# Designing a minibinder against a plant pentacotripeptide-repeat region

The target was the pentacotripeptide-repeat region of a PRORP domain-containing protein from flowering plants (Mesangiospermae). The sequence used may represent a single domain of that protein.

Target sequence: MVEKVVGLYSEHGKVEEMEELLSTVVESGQAVTVLSRVNSGIIRMYATLNRLDDVEYSVGRMLKQGLSFRCADDVEKVICCYFRVEAYDRLDLFLEHIKRSHKLTKSTYDSLVAGYGRAGLSQRLDTVIKDMELAGVR

The starting design, a 78-residue minibinder: MSEEEKEEEKRREEIKKRLLKEAKKLLEKVKEAKETGNEEEAKEVKRKLKRLLFFIEIMFPDAVEEVEELKKELEEVN

Predicted structure:
């Protein structure tokens, strides 16, 4: 039920409703899985809306709640938002920060390689490829 | 510290300074919007500034003192 409501709000850009839902979940002390799903929905919604400021705020809020990203797809949605907005310095900070607590997957590295390649950012592309090799990701 | 680590830290410090400078610029924009009676712009710029300050605080724990000073200045603009 929560997942369907989150999906509907995200699809229709119901920003206030999603933020109210998160507040309700936090105040009621709902299970970590419910909190994690609502945070994921909010992050994905803001990423779809190209609202990078709100994406970053929502990620930071989630991390302060003691949660991590549910799946690589959520990380990749955030990365795509960085590329759409062309905020590469901030993307560098985001990646450095989340790598402290997350091991990036092959699919996430593939997304970075593709994005940097399309943007013509050869130095960042070389750095990502080196990072993949050091991390042992194939 | 390796050479790569020194270069990353230098670049990271440059980004921090630029973000703090942007935060100060947004604070001035809030003040200007308030002075000209543009309450809707003041509200939107204030929202953006609060979000940027939160980002800086998370990414740069060593900037917390400067972030708190900017937050206090923002509260005084009310």
């Amino acid at each position: 039920m929560v997942e369907k409501v989150v999906g509907l709000y995200s699809e229709h850009g119901k920003v206030e409703e999603m933020e109210e839902l998160l507040s309700t979940v936090v105040e009621s002390g709902q299970a970590v899985t419910v909190l994690s799903r609502v945070n994921s929905g909010i992050i994905r919604m803001y990423a779809t809306l190209n609202r990078l400021d709100d994406v970053e705020y929502s990620v930071g809020r989630m991390l302060k709640q003691g949660l991590s990203f549910r799946c690589a797809d959520d990380v990749e949605k955030v990365i795509c938002c960085y590329f759409r907005v062309e905020a590469y310095d901030r993307l560098d900070l985001f990646l450095e920060h989340i790598k402290r607590s997350h091991k990036l997957t092959k699919s996430t590295y593939d997304s970075l390689v593709a994005g940097y390649g399309r943007a013509g950012l050869s130095q960042r592309l070389d750095t990502v490829i080196k990072d993949m090799e050091l991390a042992g990701v194939r | 510290m390796s050479e790569e680590e020194k270069e990353e830290e230098k670049r990271r410090e440059e980004i921090k300074k630029r973000l703090l400078k942007e935060a100060k610029k947004l604070l001035e924009k809030v003040k200007e919007a308030k002075e000209t009676g543009n309450e809707e712009e003041a509200k939107e710029v204030k929202r953006k500034l609060k979000r940027l300050l939160f980002f800086i605080e998370i990414m740069f724990p060593d900037a917390v003192e400067e972030v708190e000073e900017l937050k206090k200045e923002l509260e005084e603009v009310n």

The site lay on the target's helices, mainly along D53 to K64 and D89 to R100. It mixed acidic residues (D53, D54, E56, D89, D92, E96) and basic ones (R61, K64, R90) with less polar surface at Y57, G60 and L93. The binder faced it with helix 1, helix 2 and the following loop.

All structures and outcomes here were computed, with each ranking based on a predicted interface and none on an experiment. Each variant was made from the current lead, the best design up to that point, and compared with it.

## 1. R51L and M59I

Both replacements fell in binder helix 2. R51 had formed a salt bridge with target D54 and rested against D53 and Y57, while M59 had touched target L93 and H97. The variant ranked far lower than the starting design. No reliable binding arrangement was predicted. Losing the salt bridge and methionine's reach may both have hurt, but their effects could not be separated.

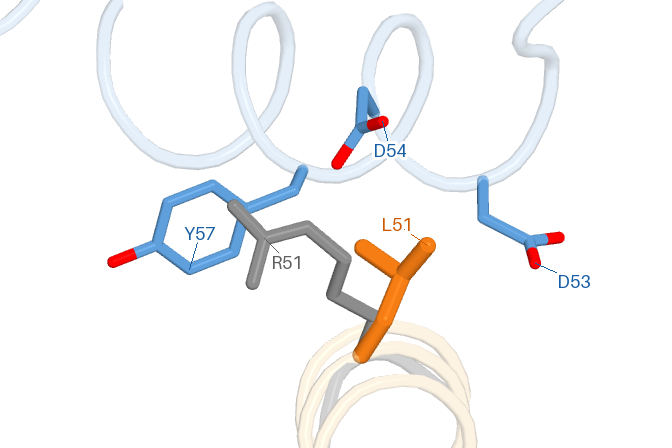
R51L near target D53, D54 and Y57, with the variant overlaid on the earlier pose, the old side chain in gray, the new one in orange and target residues in blue. These views use one predicted model apiece and draw its polar contacts as dashes; the text follows the consensus of the predictions, so the two can differ.

## 2. L52R and F55Y

In binder helix 2, L52 had only grazed target R90, and F55 had lain against target E56, R90 and L93. Replacing both produced a variant that ranked higher and became the current lead.

R52 formed a salt bridge with target D53, despite lying near the positive R90, and Y55 kept the contact with target E56. Binder L19 now met target R90, and binder R51 gained a salt bridge to target E19. Pairing a nearly idle position with an acid probably helped, although neither replacement was made alone.

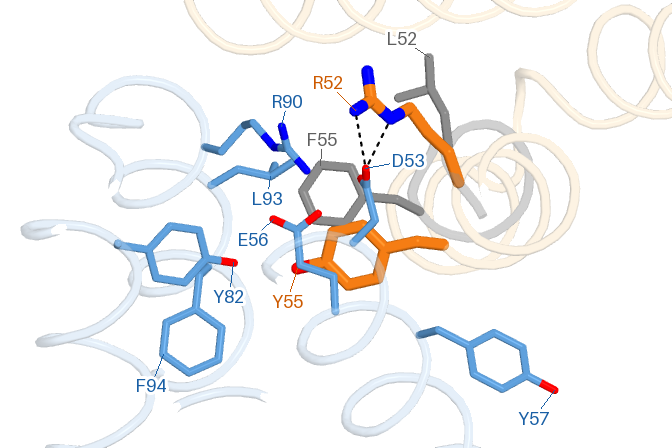
L52R and F55Y among target D53, E56, Y82, R90 and L93.

## 3. R51H

Histidine replaced binder R51, which in the current lead bridged to target E19 and D54, hydrogen-bonded to Y46 and leaned on Y57. This variant ranked far lower. H51 touched target D53 and Y57 and hydrogen-bonded to D54, but made no salt bridge. A shorter, mostly neutral side chain was apparently a poor substitute among these acids.

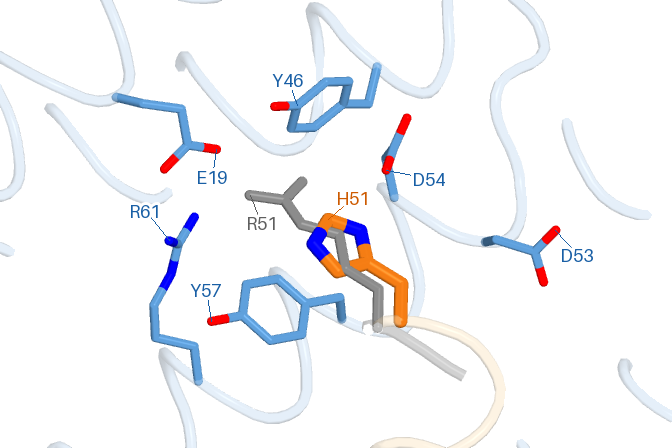
R51H with target E19, Y46, D53, D54, Y57 and R61.

## 4. F54D

Binder F54, in helix 2, had spread its ring across target Y57, G60, R61 and K64. With aspartate in its place, the design ranked lower. Of those target residues, the new side chain reached only Y57. Glycine leaves an exposed patch of helix that a flat ring can cover, and the small, charged aspartate probably left it bare.

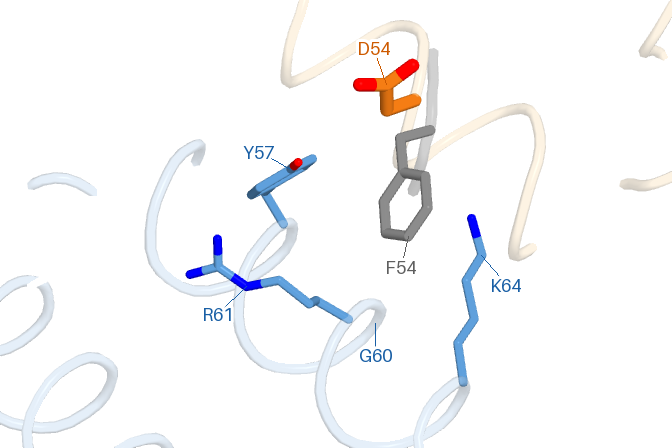
F54D opposite target Y57, G60, R61 and K64.

## 5. F54I

The same binder ring, lying over target Y57, G60, R61 and K64, was replaced with isoleucine. The result ranked far lower. I54 retained only target Y57, and binder I58 lost its contact with target G60. Hydrophobicity alone seemed insufficient, since isoleucine fared worse than aspartate. Its branched shape may have disturbed the neighboring packing.

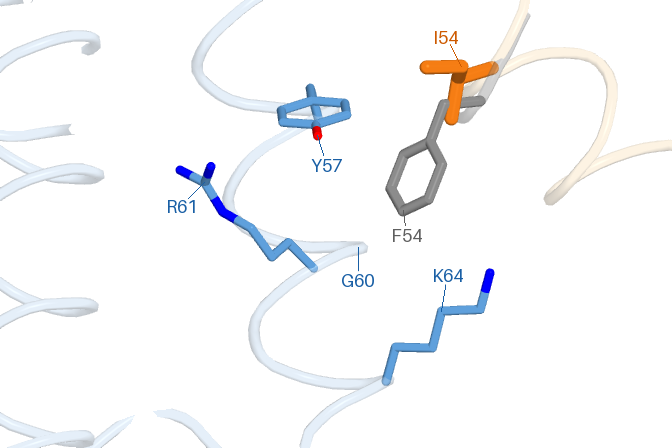
F54I beside target Y57, G60, R61 and K64.

## 6. Y55L and F60M

This variant changed binder Y55, which touched target E56, and the loop residue F60, which touched target L93. It ranked far below the current lead. L55 met target E56 and L93, and M60 still reached L93, so the local contacts did little to explain the drop. The loss of aromatic bulk may have mattered, as may the broken salt bridge between binder R51 and target E19.

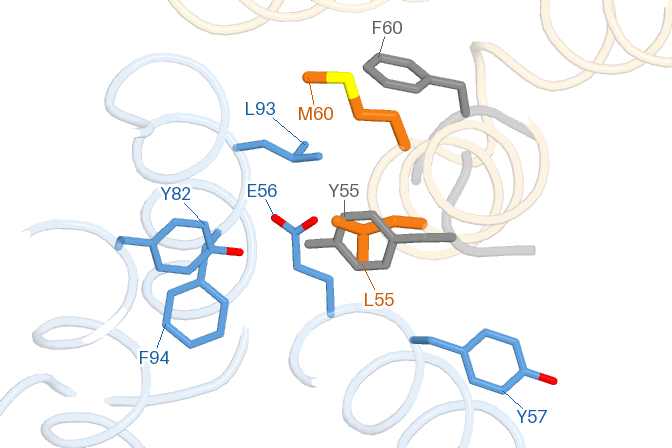
Y55L and F60M with target E56, Y57, Y82, L93 and F94.

## 7. R52Q

Binder R52, paired with target D53 and close to target R90, became glutamine. That replacement alone ranked the design far lower. Q52 made no lasting contact with the target, suggesting that the arginine's salt bridge had been worth more than any repulsion from R90.

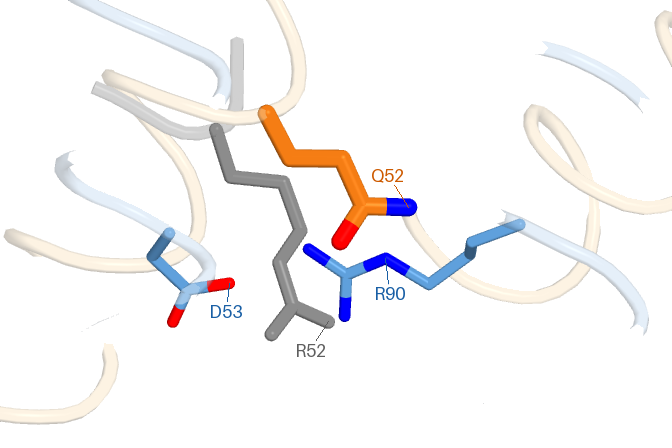
R52Q near target D53 and R90.

## 8. E14K and F54W

Binder E14, in helix 1, had no stable target contact, whereas F54 covered target Y57, G60, R61 and K64. With lysine and tryptophan at these positions, the variant ranked lower. K14 also stayed clear of the target. W54 kept target Y57 and G60 but lost R61 and K64, and binder I58 came away from G60. The larger ring may have fitted less well, though an effect of the charge reversal could not be excluded.

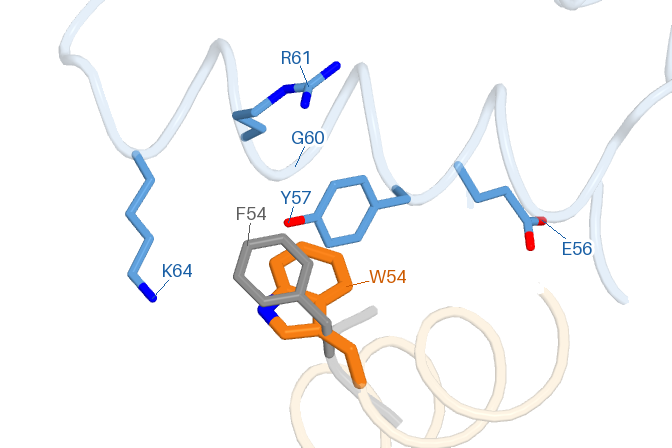
F54W against target E56, Y57, G60, R61 and K64.

## 9. R52Y and I58Q

In helix 2, tyrosine replaced binder R52, the partner of target D53, and glutamine replaced I58, which sat on target G60. Together they ranked far lower. Y52 merely brushed target R90, while Q58 touched target G60 and K64. The missing salt bridge was a plausible cause, given the result of R52Q, and the contribution of I58Q remained unknown.

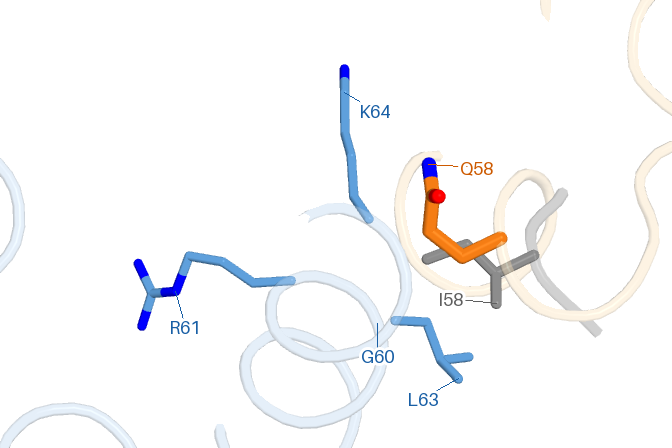
I58Q with target G60, R61, L63 and K64.

## 10. Y55F and M59Q

Binder Y55, next to target E56, reverted to phenylalanine, and M59, against target L93 and H97, became glutamine. The pair ranked lower than the current lead. F55 touched target E56, R90 and L93, and Q59 kept L93 while hydrogen-bonding to H97. Binder R51 lost its bridge to target E19. Either removing the hydroxyl or putting a polar amide beside a leucine could have outweighed the added contacts.

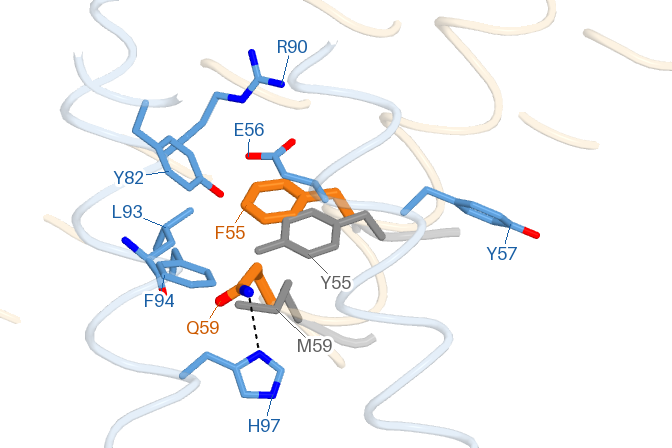
Y55F and M59Q among target E56, Y82, R90, L93 and H97.

## 11. R47N

Asparagine replaced binder R47, a helix 2 residue that formed a salt bridge with target D54 and lay near the target's own R51. The design ranked far lower. N47 had no persistent target contact, and binder R51 again lost target E19. In this pose, the long arginine probably helped hold a wider network of charges together.

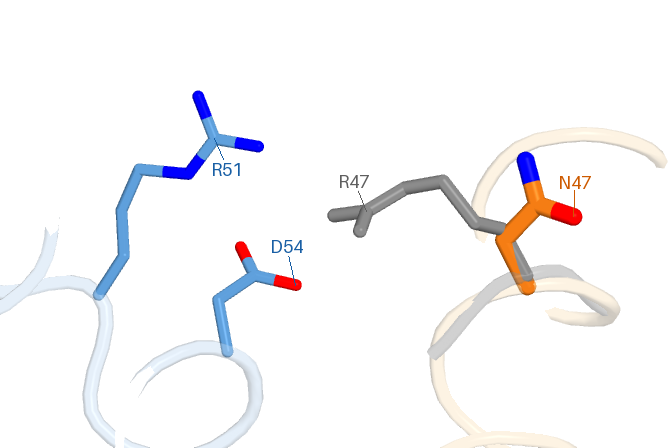
R47N near target R51 and D54.

## 12. R51E and I58P

Binder R51 had engaged target E19, Y46, D54 and Y57, and binder I58 had rested on target G60. Changing them to glutamate and proline gave a variant that ranked lower.

The binder shifted, leaving E51 against only target Y57 and bringing P58 against G60, L63 and K64. An acid facing acids and a proline within a helix were both likely liabilities. The drop was nevertheless smaller than with R51H, perhaps because the new pose offered compensation, such as a salt bridge from binder R11 to target E96.

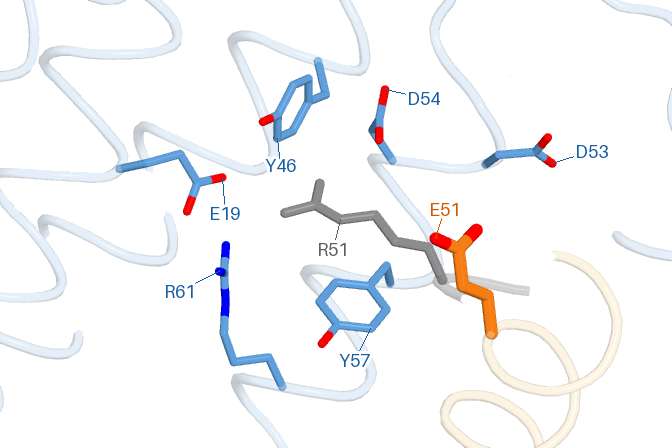
R51E with target E19, Y46, D53, D54, Y57 and R61.

## 13. M59N

Binder M59, which lay against target L93 and H97, was shortened to asparagine. This ranked far lower. N59 scarcely reached L93, binder F54 lost target R61, and binder I58 lost target G60. Methionine's long, nonpolar side chain appeared to help seat this end of helix 2.

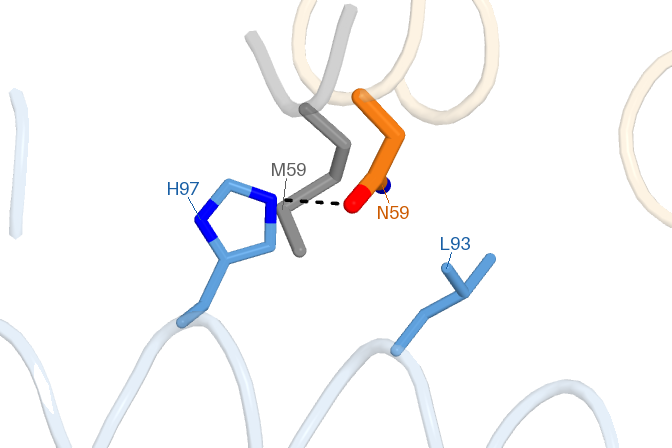
M59N beside target L93 and H97.

## 14. Y55E

Glutamate took the place of binder Y55, whose ring had rested against target E56. The variant ranked far lower, and its position on the target could not be predicted with confidence. Exchanging an aromatic surface for a negative charge beside a target acid probably both removed packing and introduced repulsion.

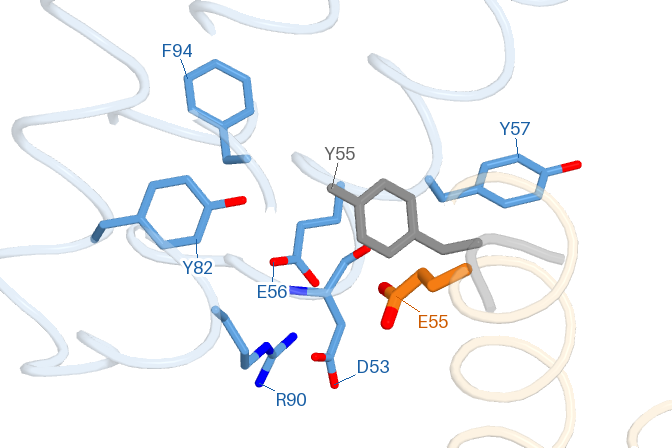
Y55E near target D53, E56, Y57, Y82, R90 and F94.

## 15. F54L and Y55I

Adjacent binder rings were replaced together: F54, which spanned target Y57, G60, R61 and K64, and Y55, which met target E56. The resulting design ranked far lower. There was no dependable pose from which to read new contacts. The outcome was consistent with a preference for aromatic side chains here, without showing which replacement cost more.

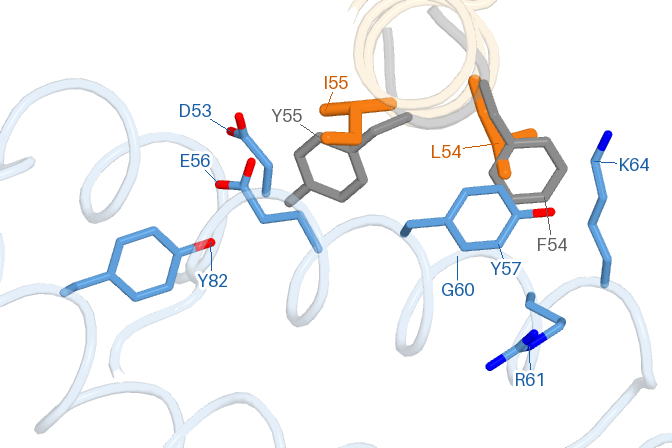
F54L and Y55I with target E56, Y57, G60, R61, K64 and Y82.

## 16. R51V and F54E

Valine replaced binder R51, the salt-bridge partner of target E19 and D54, and glutamate replaced F54, which covered the surface around target G60. This combination ranked far lower. In a shifted pose, V51 touched only target Y57, E54 paired with target K64, and binder R47 lost target D54. The new charge pair apparently could not make up for the lost bridges and ring packing.

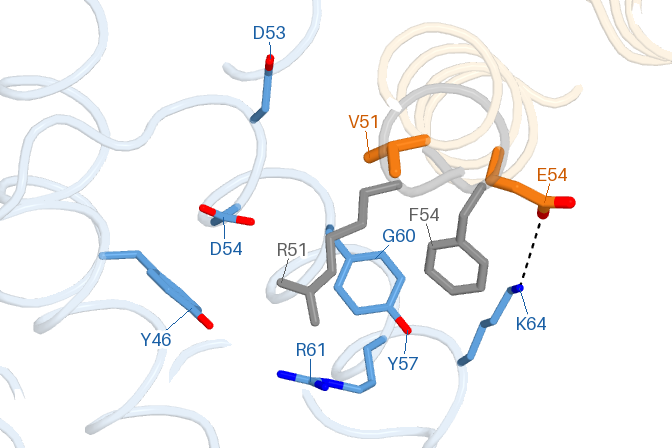
R51V and F54E among target D54, Y57, G60, R61 and K64.

## 17. L19E

In helix 1, binder L19 had leaned on target R90. With glutamate there, the variant ranked higher and became the current lead, carrying L52R and F55Y with it.

The binder moved, and its E19 lay against target L93, with no salt bridge to R90. Binder E4 reached target L134 and binder R11 paired with target E96, while the bridges from binder R47 to target D54 and from binder R51 to target E19 disappeared. The gain probably reflected this overall repositioning, since the glutamate's own contact did not explain it.

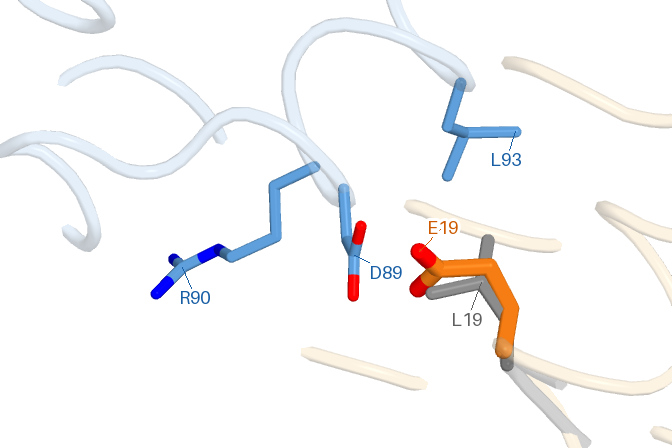
L19E near target D89, R90 and L93, with the old binder overlaid on the new pose.

## 18. R11K and F60L

Binder R11, in helix 1, had bridged to target E96 and D131, touched T127 and sat near K99. Binder F60, in the loop, had touched target L93. The double replacement ranked higher and was kept.

K11 remained near target K99 but lost the salt bridges, and L60 stayed on L93. Binder Y55 gained contact with target V59, while binder M59 gained target L93 and lost a backbone hydrogen bond with H97. Binder E8 no longer lay near the like-charged target D131. Closer packing and less repulsion may have helped, but neither replacement could be credited alone.

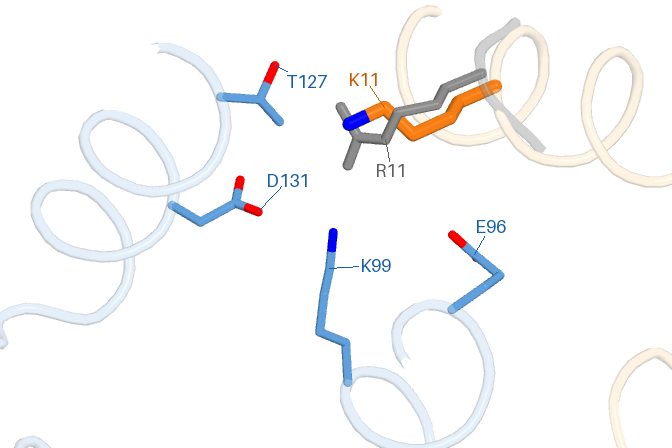
R11K with target E96, K99, T127 and D131.

## The final design

The best design carried R11K, L19E, L52R, F55Y and F60L. It ranked far higher than the starting design, and its interface was predicted with confidence.

Final sequence: MSEEEKEEEKKREEIKKRELKEAKKLLEKVKEAKETGNEEEAKEVKRKLKRRLFYIEIMLPDAVEEVEELKKELEEVN

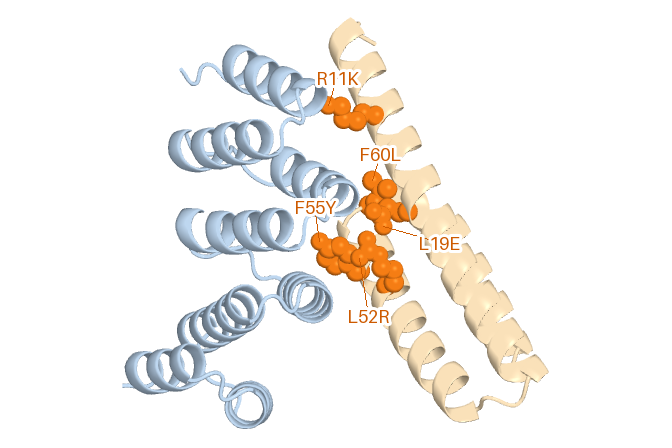
The final complex, with the target in pale blue, the binder in pale orange and the side chains that differ from the start as orange spheres.

## What this target wants from a binder

The predictions favored arginines at binder positions 51 and 52, facing the target's acidic patch. In the final design, R51 paired with target D54 and R52 with target E56, in place of its earlier partner D53. Binder R47 mattered in the earlier pose, although its salt bridge was gone after the shift.

Further along helix 2, the predictions favored rings followed by nonpolar side chains. Phenylalanine at 54 covered target Y57, G60, R61 and K64. Tyrosine at 55 touched target E56, V59 and L93 and hydrogen-bonded to Y82. Methionine at 59 reached target L93, F94 and H97. Isoleucine at 58 and the loop's leucine at 60 extended this surface, though neither position was tested alone.

On helix 1, binder I15 and E19 lay against target L93, while R12 paired with target E96 and R18 with target D89 and D92. Of these, only position 19 was varied, and glutamate was favored over leucine.

The changes to avoid, according to the predictions, were removing the helix 2 arginines, putting acidic or aliphatic side chains at 54 or 55, and placing a short polar residue at 59. Enlarging position 54 to tryptophan also appeared unfavorable, with less certainty.